# A minibinder against a ladderlectin-like protein

The target is a ladderlectin-like protein from Xiphias gladius.

Target sequence: MKTLALSVLLCTMLALVRATSPPVKQLATGCPVGWTRGLYHCFRYVHNPLNWAAAEKHCQALGGNLASVHNPSDQTTIQRMILRLTRAYGPAWLGGSNCQNDDVWLWSDGSVFRYRHCYKFDNGGGKQHCLQMNYGPNKCWDDLQCSDRRPFVCAKKL

Starting binder: QEFDLAAYSPEGQADFEQLMKDYEGLEAQLKEEMEKHGVTEELLEFAAQLKEQFQQDFDDWLAKYQ

Predicted starting complex, target first:
């Protein structure tokens, strides 16, 4: 009863806090300026279309990799970040690829590939080996030719 | 100042409902992590960041649909 009431009140109060409360004091998040805090990673959207390999190299130069996504919280955090920065759910590269074997998806950061968002990959006739997010009207994950250019999401560990 | 979602367009209402659903999911995951690991400094920092991110998303919603 009280726990449920607090959850409803928290959501309602978060919706109204801007109008009535001073700004929340900014805490040290463990993420650098320009990165968005997730549960266990920092994420960064780069609005500069590159092919997948160039995007991965760019993320590595920033101290991370193209983002891996392991749960619905990661997915939601990244989607809200893109919407906030661009006012749209535009497509973006993630760190997934199956270039070595069509049946095996790997993350470029070496983490285990298990979570799938809207998970039906069709491999586009055997040529689409790189992972994008926010594809189509349902904003699902999709495989795409790695040579295509997309903006992208970088991630690094906290 | 009272907030009345019904005064907004159907598109605005749907987008606000999705915004609330998203943050309910993030809150649920945070609570799950606190149950597993206790209320750590790292999780409190994430909670504070969620509040700030929600404020930003709500302001953006207001700017789009006012």

All structures and binding effects described here were predicted by computation, not measured.

## The second helix and the target's Arg37 loop

The first mutant combined H37K, Q55W and D60Q. The binder's His37 had grazed target Tyr40, Asp60 had grazed target Arg84 and Arg87, and Gln55 had no steady partner. With these mutations, the binder appeared in the model to bind about as tightly, and the starting design was retained. The pose shifted and Gln60 settled against target Arg84, but Lys37 and Trp55 found no lasting contact.

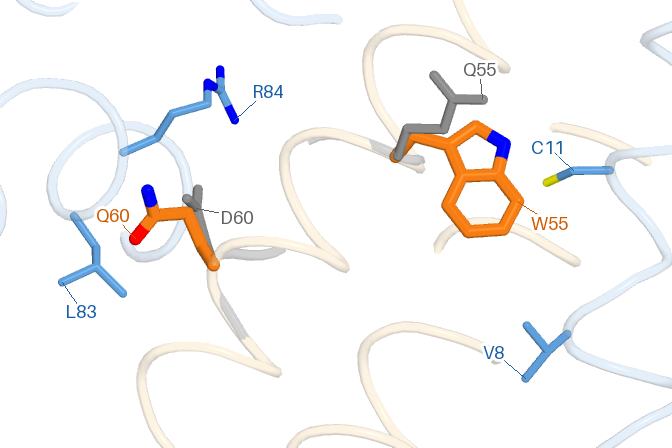
D60Q and Q55W near target Val8, Cys11, Leu83 and Arg84, with old side chains in gray (overlaid on the new pose), new ones in orange and target residues in blue. Only one of the repeated predictions is pictured each time, with dashes for its possible hydrogen bonds; the text counts only contacts that most of the models share.

Next came E41D, E42I and F46Y. Binder Phe46 had rested on the target's Arg37, Gly38 and Leu39, Glu42 had made a backbone hydrogen bond to Arg37, and Glu41 had been free. Predicted affinity improved greatly, and this became the best design so far. Tyr46 kept the ring's packing and added a hydrogen bond to target Ser73. Ile42 kept the backbone bond and packed against target Tyr40, while Asp41 stayed free. The hydroxyl and the new nonpolar contact plausibly helped, though neither was tested alone.

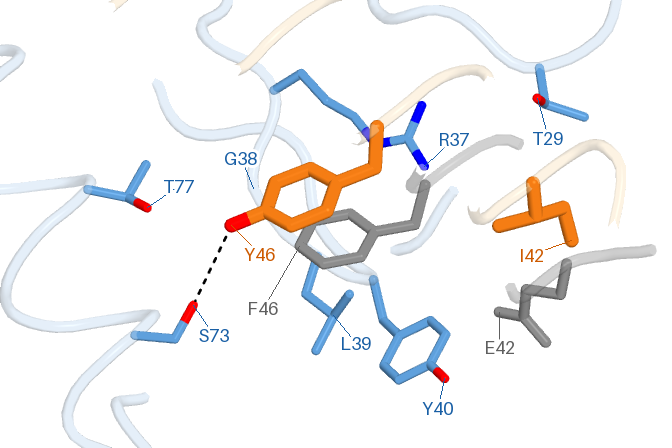
F46Y and E42I beside target Arg37, Gly38, Leu39, Tyr40 and Ser73.

## The target's N-terminal helix and its surroundings

F16Y and F54M altered binder rings that had both touched target Leu9, with Phe54 also reaching Leu10. Following these mutations, the modelled complex was far less stable. Tyr16 only brushed target Leu6, while Met54 spread across Leu6, Leu9, Leu10 and Met13. A hydroxyl may suit this greasy surface poorly, and a flexible methionine may fit it less well than a rigid ring.

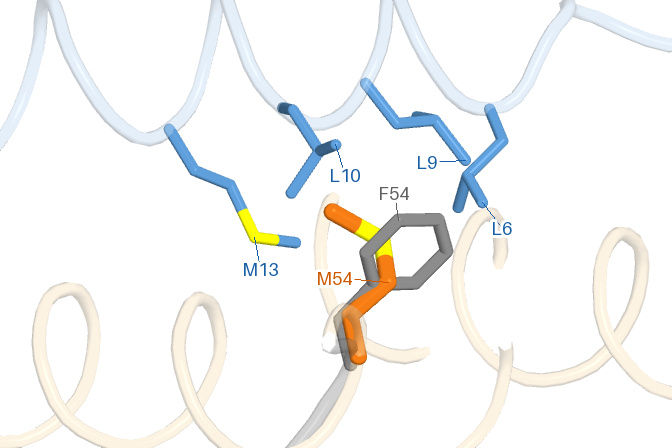
F54M among target Leu6, Leu9, Leu10 and Met13.

E27D shortened a binder side chain lying against target Met13 and Leu16, and Y46P removed the ring on the target's Arg37 loop. Placed in the best design so far, the pair shifted predicted binding very unfavorably. No reliable pose emerged. Proline lacks a backbone NH and tends to break helices, making it the likelier cause.

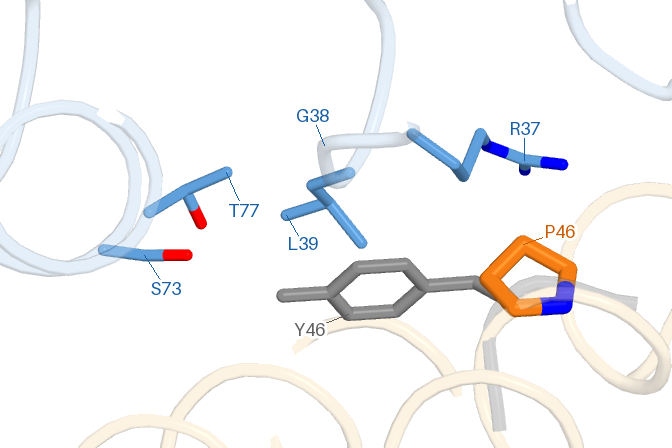
Y46P, overlaid on the earlier pose, near target Arg37, Gly38, Leu39 and Ser73.

## The first helix and the target's Arg80

E2D, L19M and D22E followed. Binder Glu2 had touched target Thr3, Leu19 had leaned on target Arg80, and Asp22 had formed a salt bridge with Arg80 while touching Thr76. This mutant was predicted to underperform the best design so far. Met19 and Glu22 preserved their contacts, but Asp2 let go, and binder Phe3, Phe16 and Tyr23 lost their packing on the target's N-terminal helix. Keeping the salt bridge was apparently not enough.

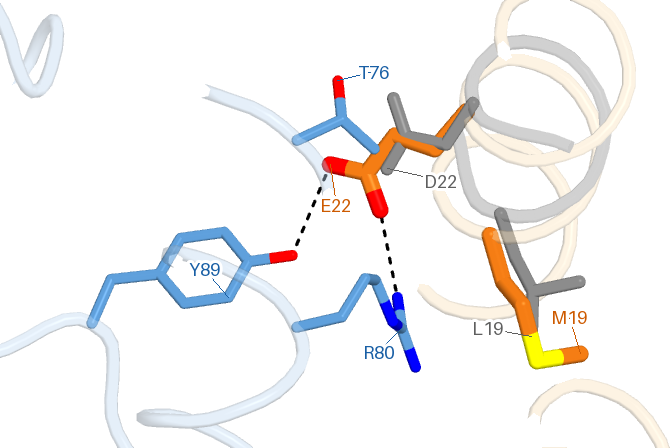
D22E and L19M near target Thr76, Arg80 and Tyr89.

Another mutant carried Y23F, L43F and Q55V. Binder Tyr23 had packed against target Met13, Leu43 had skimmed target Leu39 and Tyr40, and Gln55 had skimmed target Leu10. With these mutations, the binder appeared to bind far less tightly, and its predicted placement was uncertain. Phenylalanine may have been too bulky at 43, and valine is a poor helix former.

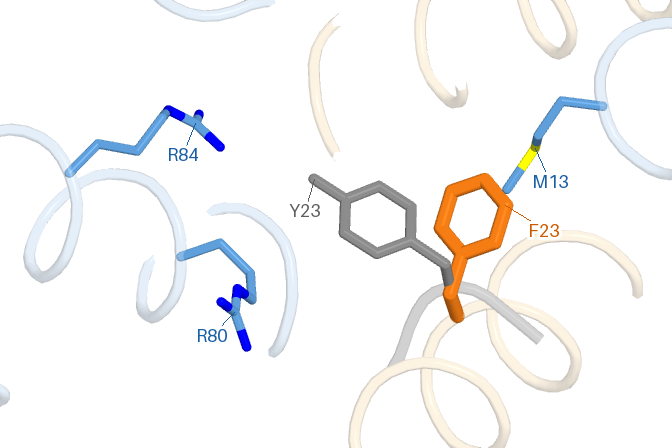
Y23F, overlaid on the earlier pose, near target Met13, Arg80 and Arg84.

## The rim of the interface

F16W, E33D and E45R were made together. Binder Phe16 had touched target Leu9, Glu33 had hydrogen-bonded to target Tyr40, and Glu45 had lain loosely by target Arg37. Computed affinity worsened sharply, leaving no dependable pose. Aspartate might have fallen short of Tyr40, and Arg45 would have put a positive charge near Arg37.

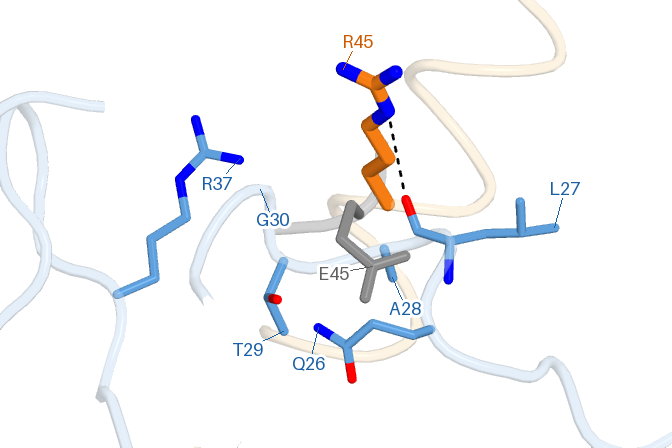
E45R near target Leu27, Thr29, Gly30 and Arg37.

E2L, F16Y and L19D changed the binder residues touching target Thr3, Leu9 and Arg80, respectively. Following them, the complex was predicted to be much less stable, and its geometry was unresolved. Aspartate might seem a natural partner for Arg80, but leucine may have served by covering the arginine's nonpolar stem.

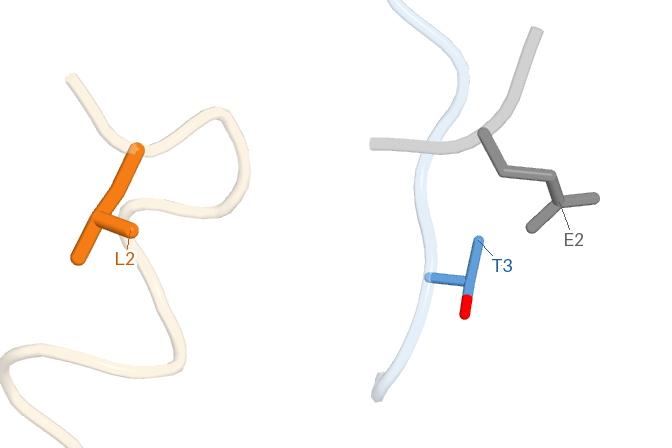
E2L, overlaid on the earlier pose, beside target Thr3.

F16Y was also combined with K31R and L44M. Besides binder Phe16 on target Leu9, Lys31 had touched target Leu16, while Leu44 had no regular partner. In the best design so far, these mutations moved computed binding very unfavorably, and no trustworthy arrangement was found. Every mutant containing Tyr16 had fared badly, which cast suspicion on it without isolating it.

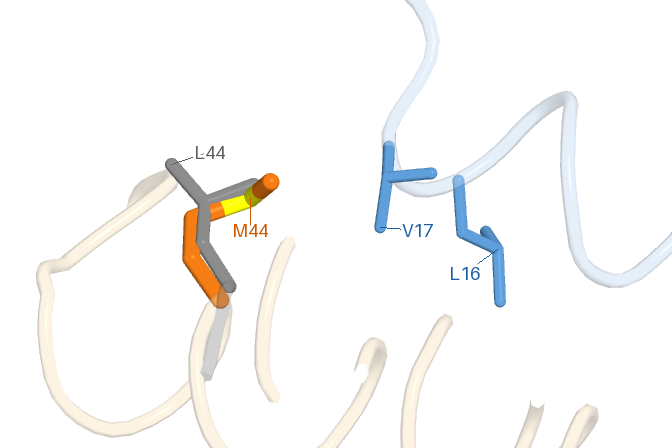
L44M, overlaid on the earlier pose, near target Leu16 and Val17.

## Along the second helix

L44W and L50F enlarged binder leucines, the first without steady contact and the second resting on target Met13. The mutant was predicted to fall far behind the best design so far. It had no well-defined pose, perhaps because the rings crowded the interface or the binder's own core.

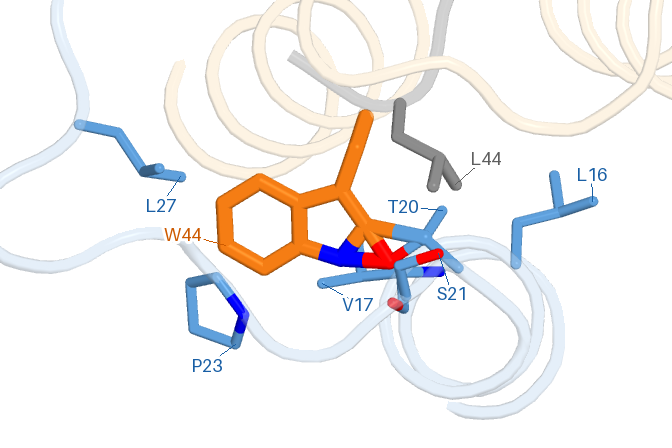
L44W near target Leu16, Val17, Thr20 and Ser21.

L19I, L50A and K64R came next. Binder Leu19 and Leu50 had packed against target Arg80 and Met13, respectively, and Lys64 had been unengaged. With this set, the binder appeared in the model to bind much more weakly, with no settled position. Alanine could have left a gap by Met13. Together with the phenylalanine mutant, this suggested that position 50 needed a leucine-sized residue, although other mutations accompanied both.

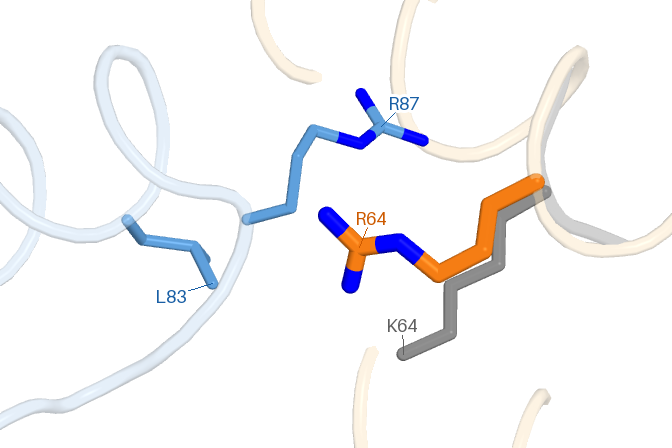
K64R, overlaid on the earlier pose, near target Leu83 and Arg87.

Q1L, D4S and D60Y lay near the binder's ends. Gln1 and Asp4 had made no stable contact, and Asp60 had only grazed target Arg84 and Arg87. Predicted affinity dropped steeply, and the binder could not be placed reliably. Such sparse original contacts did not explain the loss.

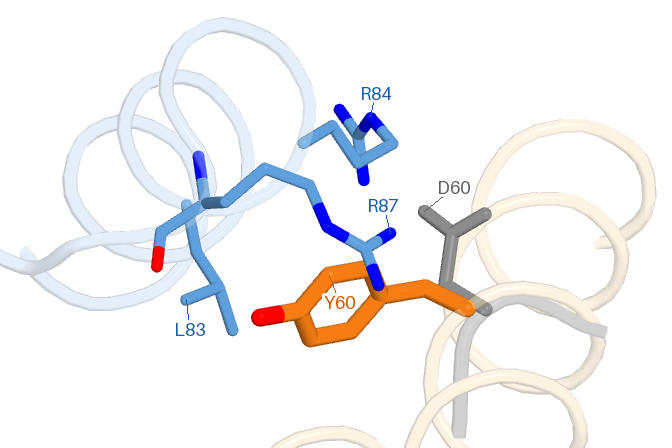
D60Y, overlaid on the earlier pose, near target Leu83, Arg84 and Arg87.

## The middle of the binding face

L19M, E27M and Q53D were then combined. Binder Leu19 had touched target Arg80, Glu27 had lain against target Met13 and Leu16, and Gln53 had hydrogen-bonded to the backbone of target Arg37. Following these mutations, the computed complex was far less stable and lacked a clear pose. Aspartate is shorter than glutamine and cannot normally donate a hydrogen bond, so the backbone link may have been lost.

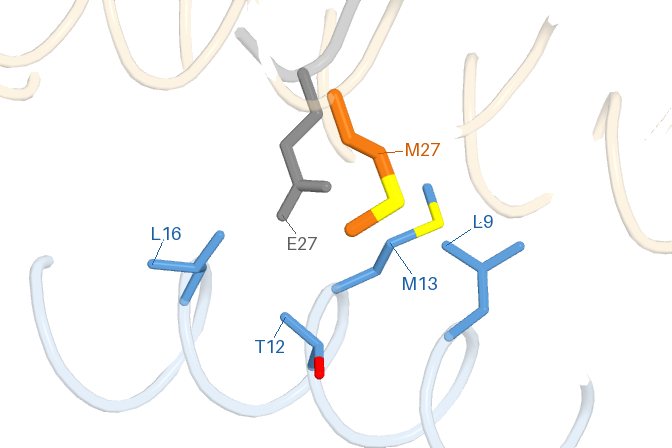
E27M near target Leu9, Thr12, Met13 and Leu16.

Y46F, A47V and Q53N removed the hydroxyl bonded to target Ser73, enlarged the alanine touching target Val17, and shortened the glutamine reaching target Arg37. Introduced into the best design so far, they shifted predicted binding strongly for the worse. The binder moved: Phe46 now lay on target Leu39 and Tyr40, Val47 barely reached target Met13 and Val17, and Asn53 hydrogen-bonded to target Ser73, Thr77 and Arg80. These new bonds apparently could not make up for losing the grip on Arg37.

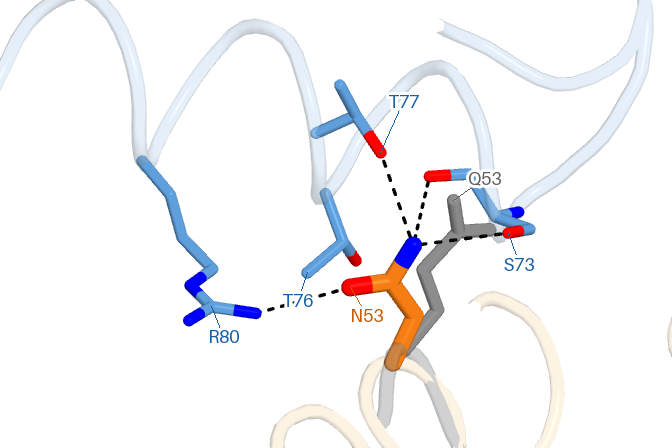
Q53N, with the old binder overlaid on the new pose, near target Ser73, Thr76, Thr77 and Arg80.

E2N, L30Y and L43F followed. Binder Glu2 had touched target Thr3, Leu30 had packed on target Leu16, and Leu43 had skimmed target Leu39 and Tyr40. In the prediction, this mutant badly underperformed the best design so far and had no convincing pose. Once again, replacing leucines with rings may have overfilled the available space.

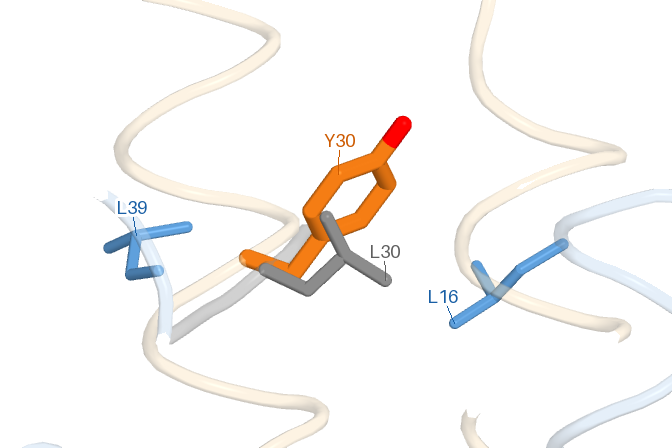
L30Y, overlaid on the earlier pose, near target Leu16 and Leu39.

## Around the target's Leu14

E24Q and K51Q each replaced a charged binder residue with glutamine. Glu24 had no steady partner, and Lys51 had packed against target Leu14. With this pair, the binder appeared in the model to bind more tightly, and it became the best design so far. Gln51 kept the Leu14 contact and Gln24 brushed target Leu9. Binder Gln29 gained packing on target Leu39 and a hydrogen bond to Ser73, although Phe16 and Phe54 lost contact with Leu9. Neutral side chains may sit more easily beside this hydrophobic helix, but the contacts gave no clear explanation.

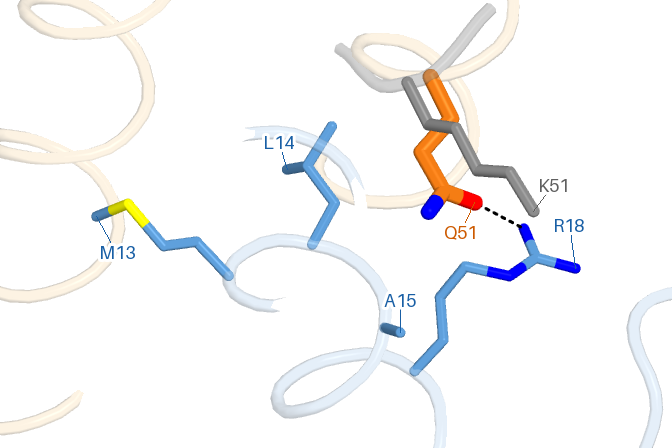
K51Q near target Met13, Leu14, Ala15 and Arg18.

E27R, E33L and L43A were made on that new background. Binder Glu27 had packed on target Met13 and Leu14 and hydrogen-bonded to the Leu14 backbone. Glu33 had hydrogen-bonded to target Tyr40, against which Leu43 also packed. Expected affinity worsened greatly, with no credible pose. Leucine could not supply the bond to Tyr40, alanine would have covered less of its ring, and arginine reversed the charge at 27, so any of them could have contributed.

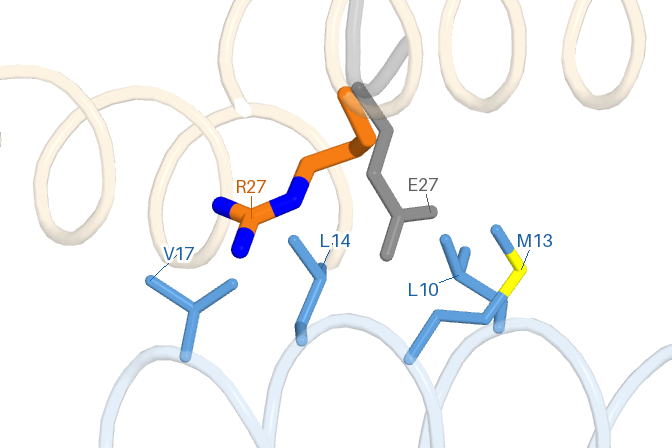
E27R, overlaid on the earlier pose, near target Leu10, Met13, Leu14 and Val17.

## What the target wants from a binder

The best design overall carried E24Q, E41D, E42I, F46Y and K51Q. It was predicted to bind far better than the starting design, with a confidently modelled interface.

Final binder: QEFDLAAYSPEGQADFEQLMKDYQGLEAQLKEEMEKHGVTDILLEYAAQLQEQFQQDFDDWLAKYQ

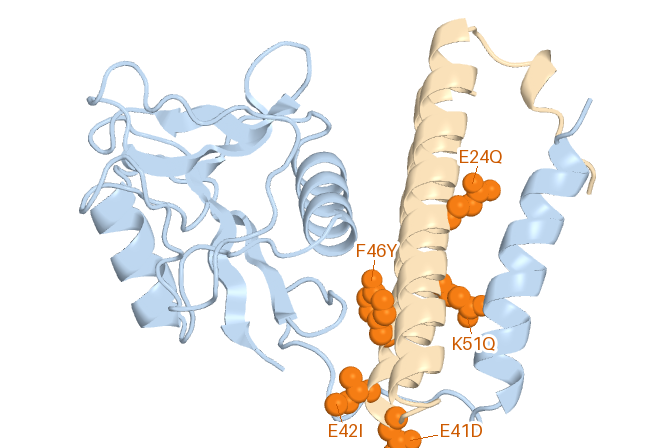
The final complex, with the target in pale blue, the binder in pale orange and the mutated side chains as orange spheres.

The predictions favored a binder that engaged three regions of the target, although mutations always came in groups and individual preferences remain inferences. At the loop from Arg37 to Tyr40, they favored tyrosine at binder position 46, aliphatic residues at 42 and 43, and side chains long enough to hydrogen-bond at 33 (glutamate) and 53 (glutamine). In the final model, target Ser73 was hydrogen-bonded by binder Gln29 rather than Tyr46, so the hydroxyl's role remained uncertain.

At the target's Arg80 and Arg84, the favored designs kept salt bridges from binder Asp22 and Asp57, with Leu19 packed alongside. Along the target's hydrophobic N-terminal helix, they kept phenylalanine at binder positions 16 and 54 and glutamate at 27, and did best with neutral glutamines at 24 and 51.

The predictions argued against proline at binder position 46, rings in place of the leucines at 30, 43 and 50, tyrosine or tryptophan at 16, shorter side chains at 33 and 53, and a positive charge at 45 near the target's Arg37.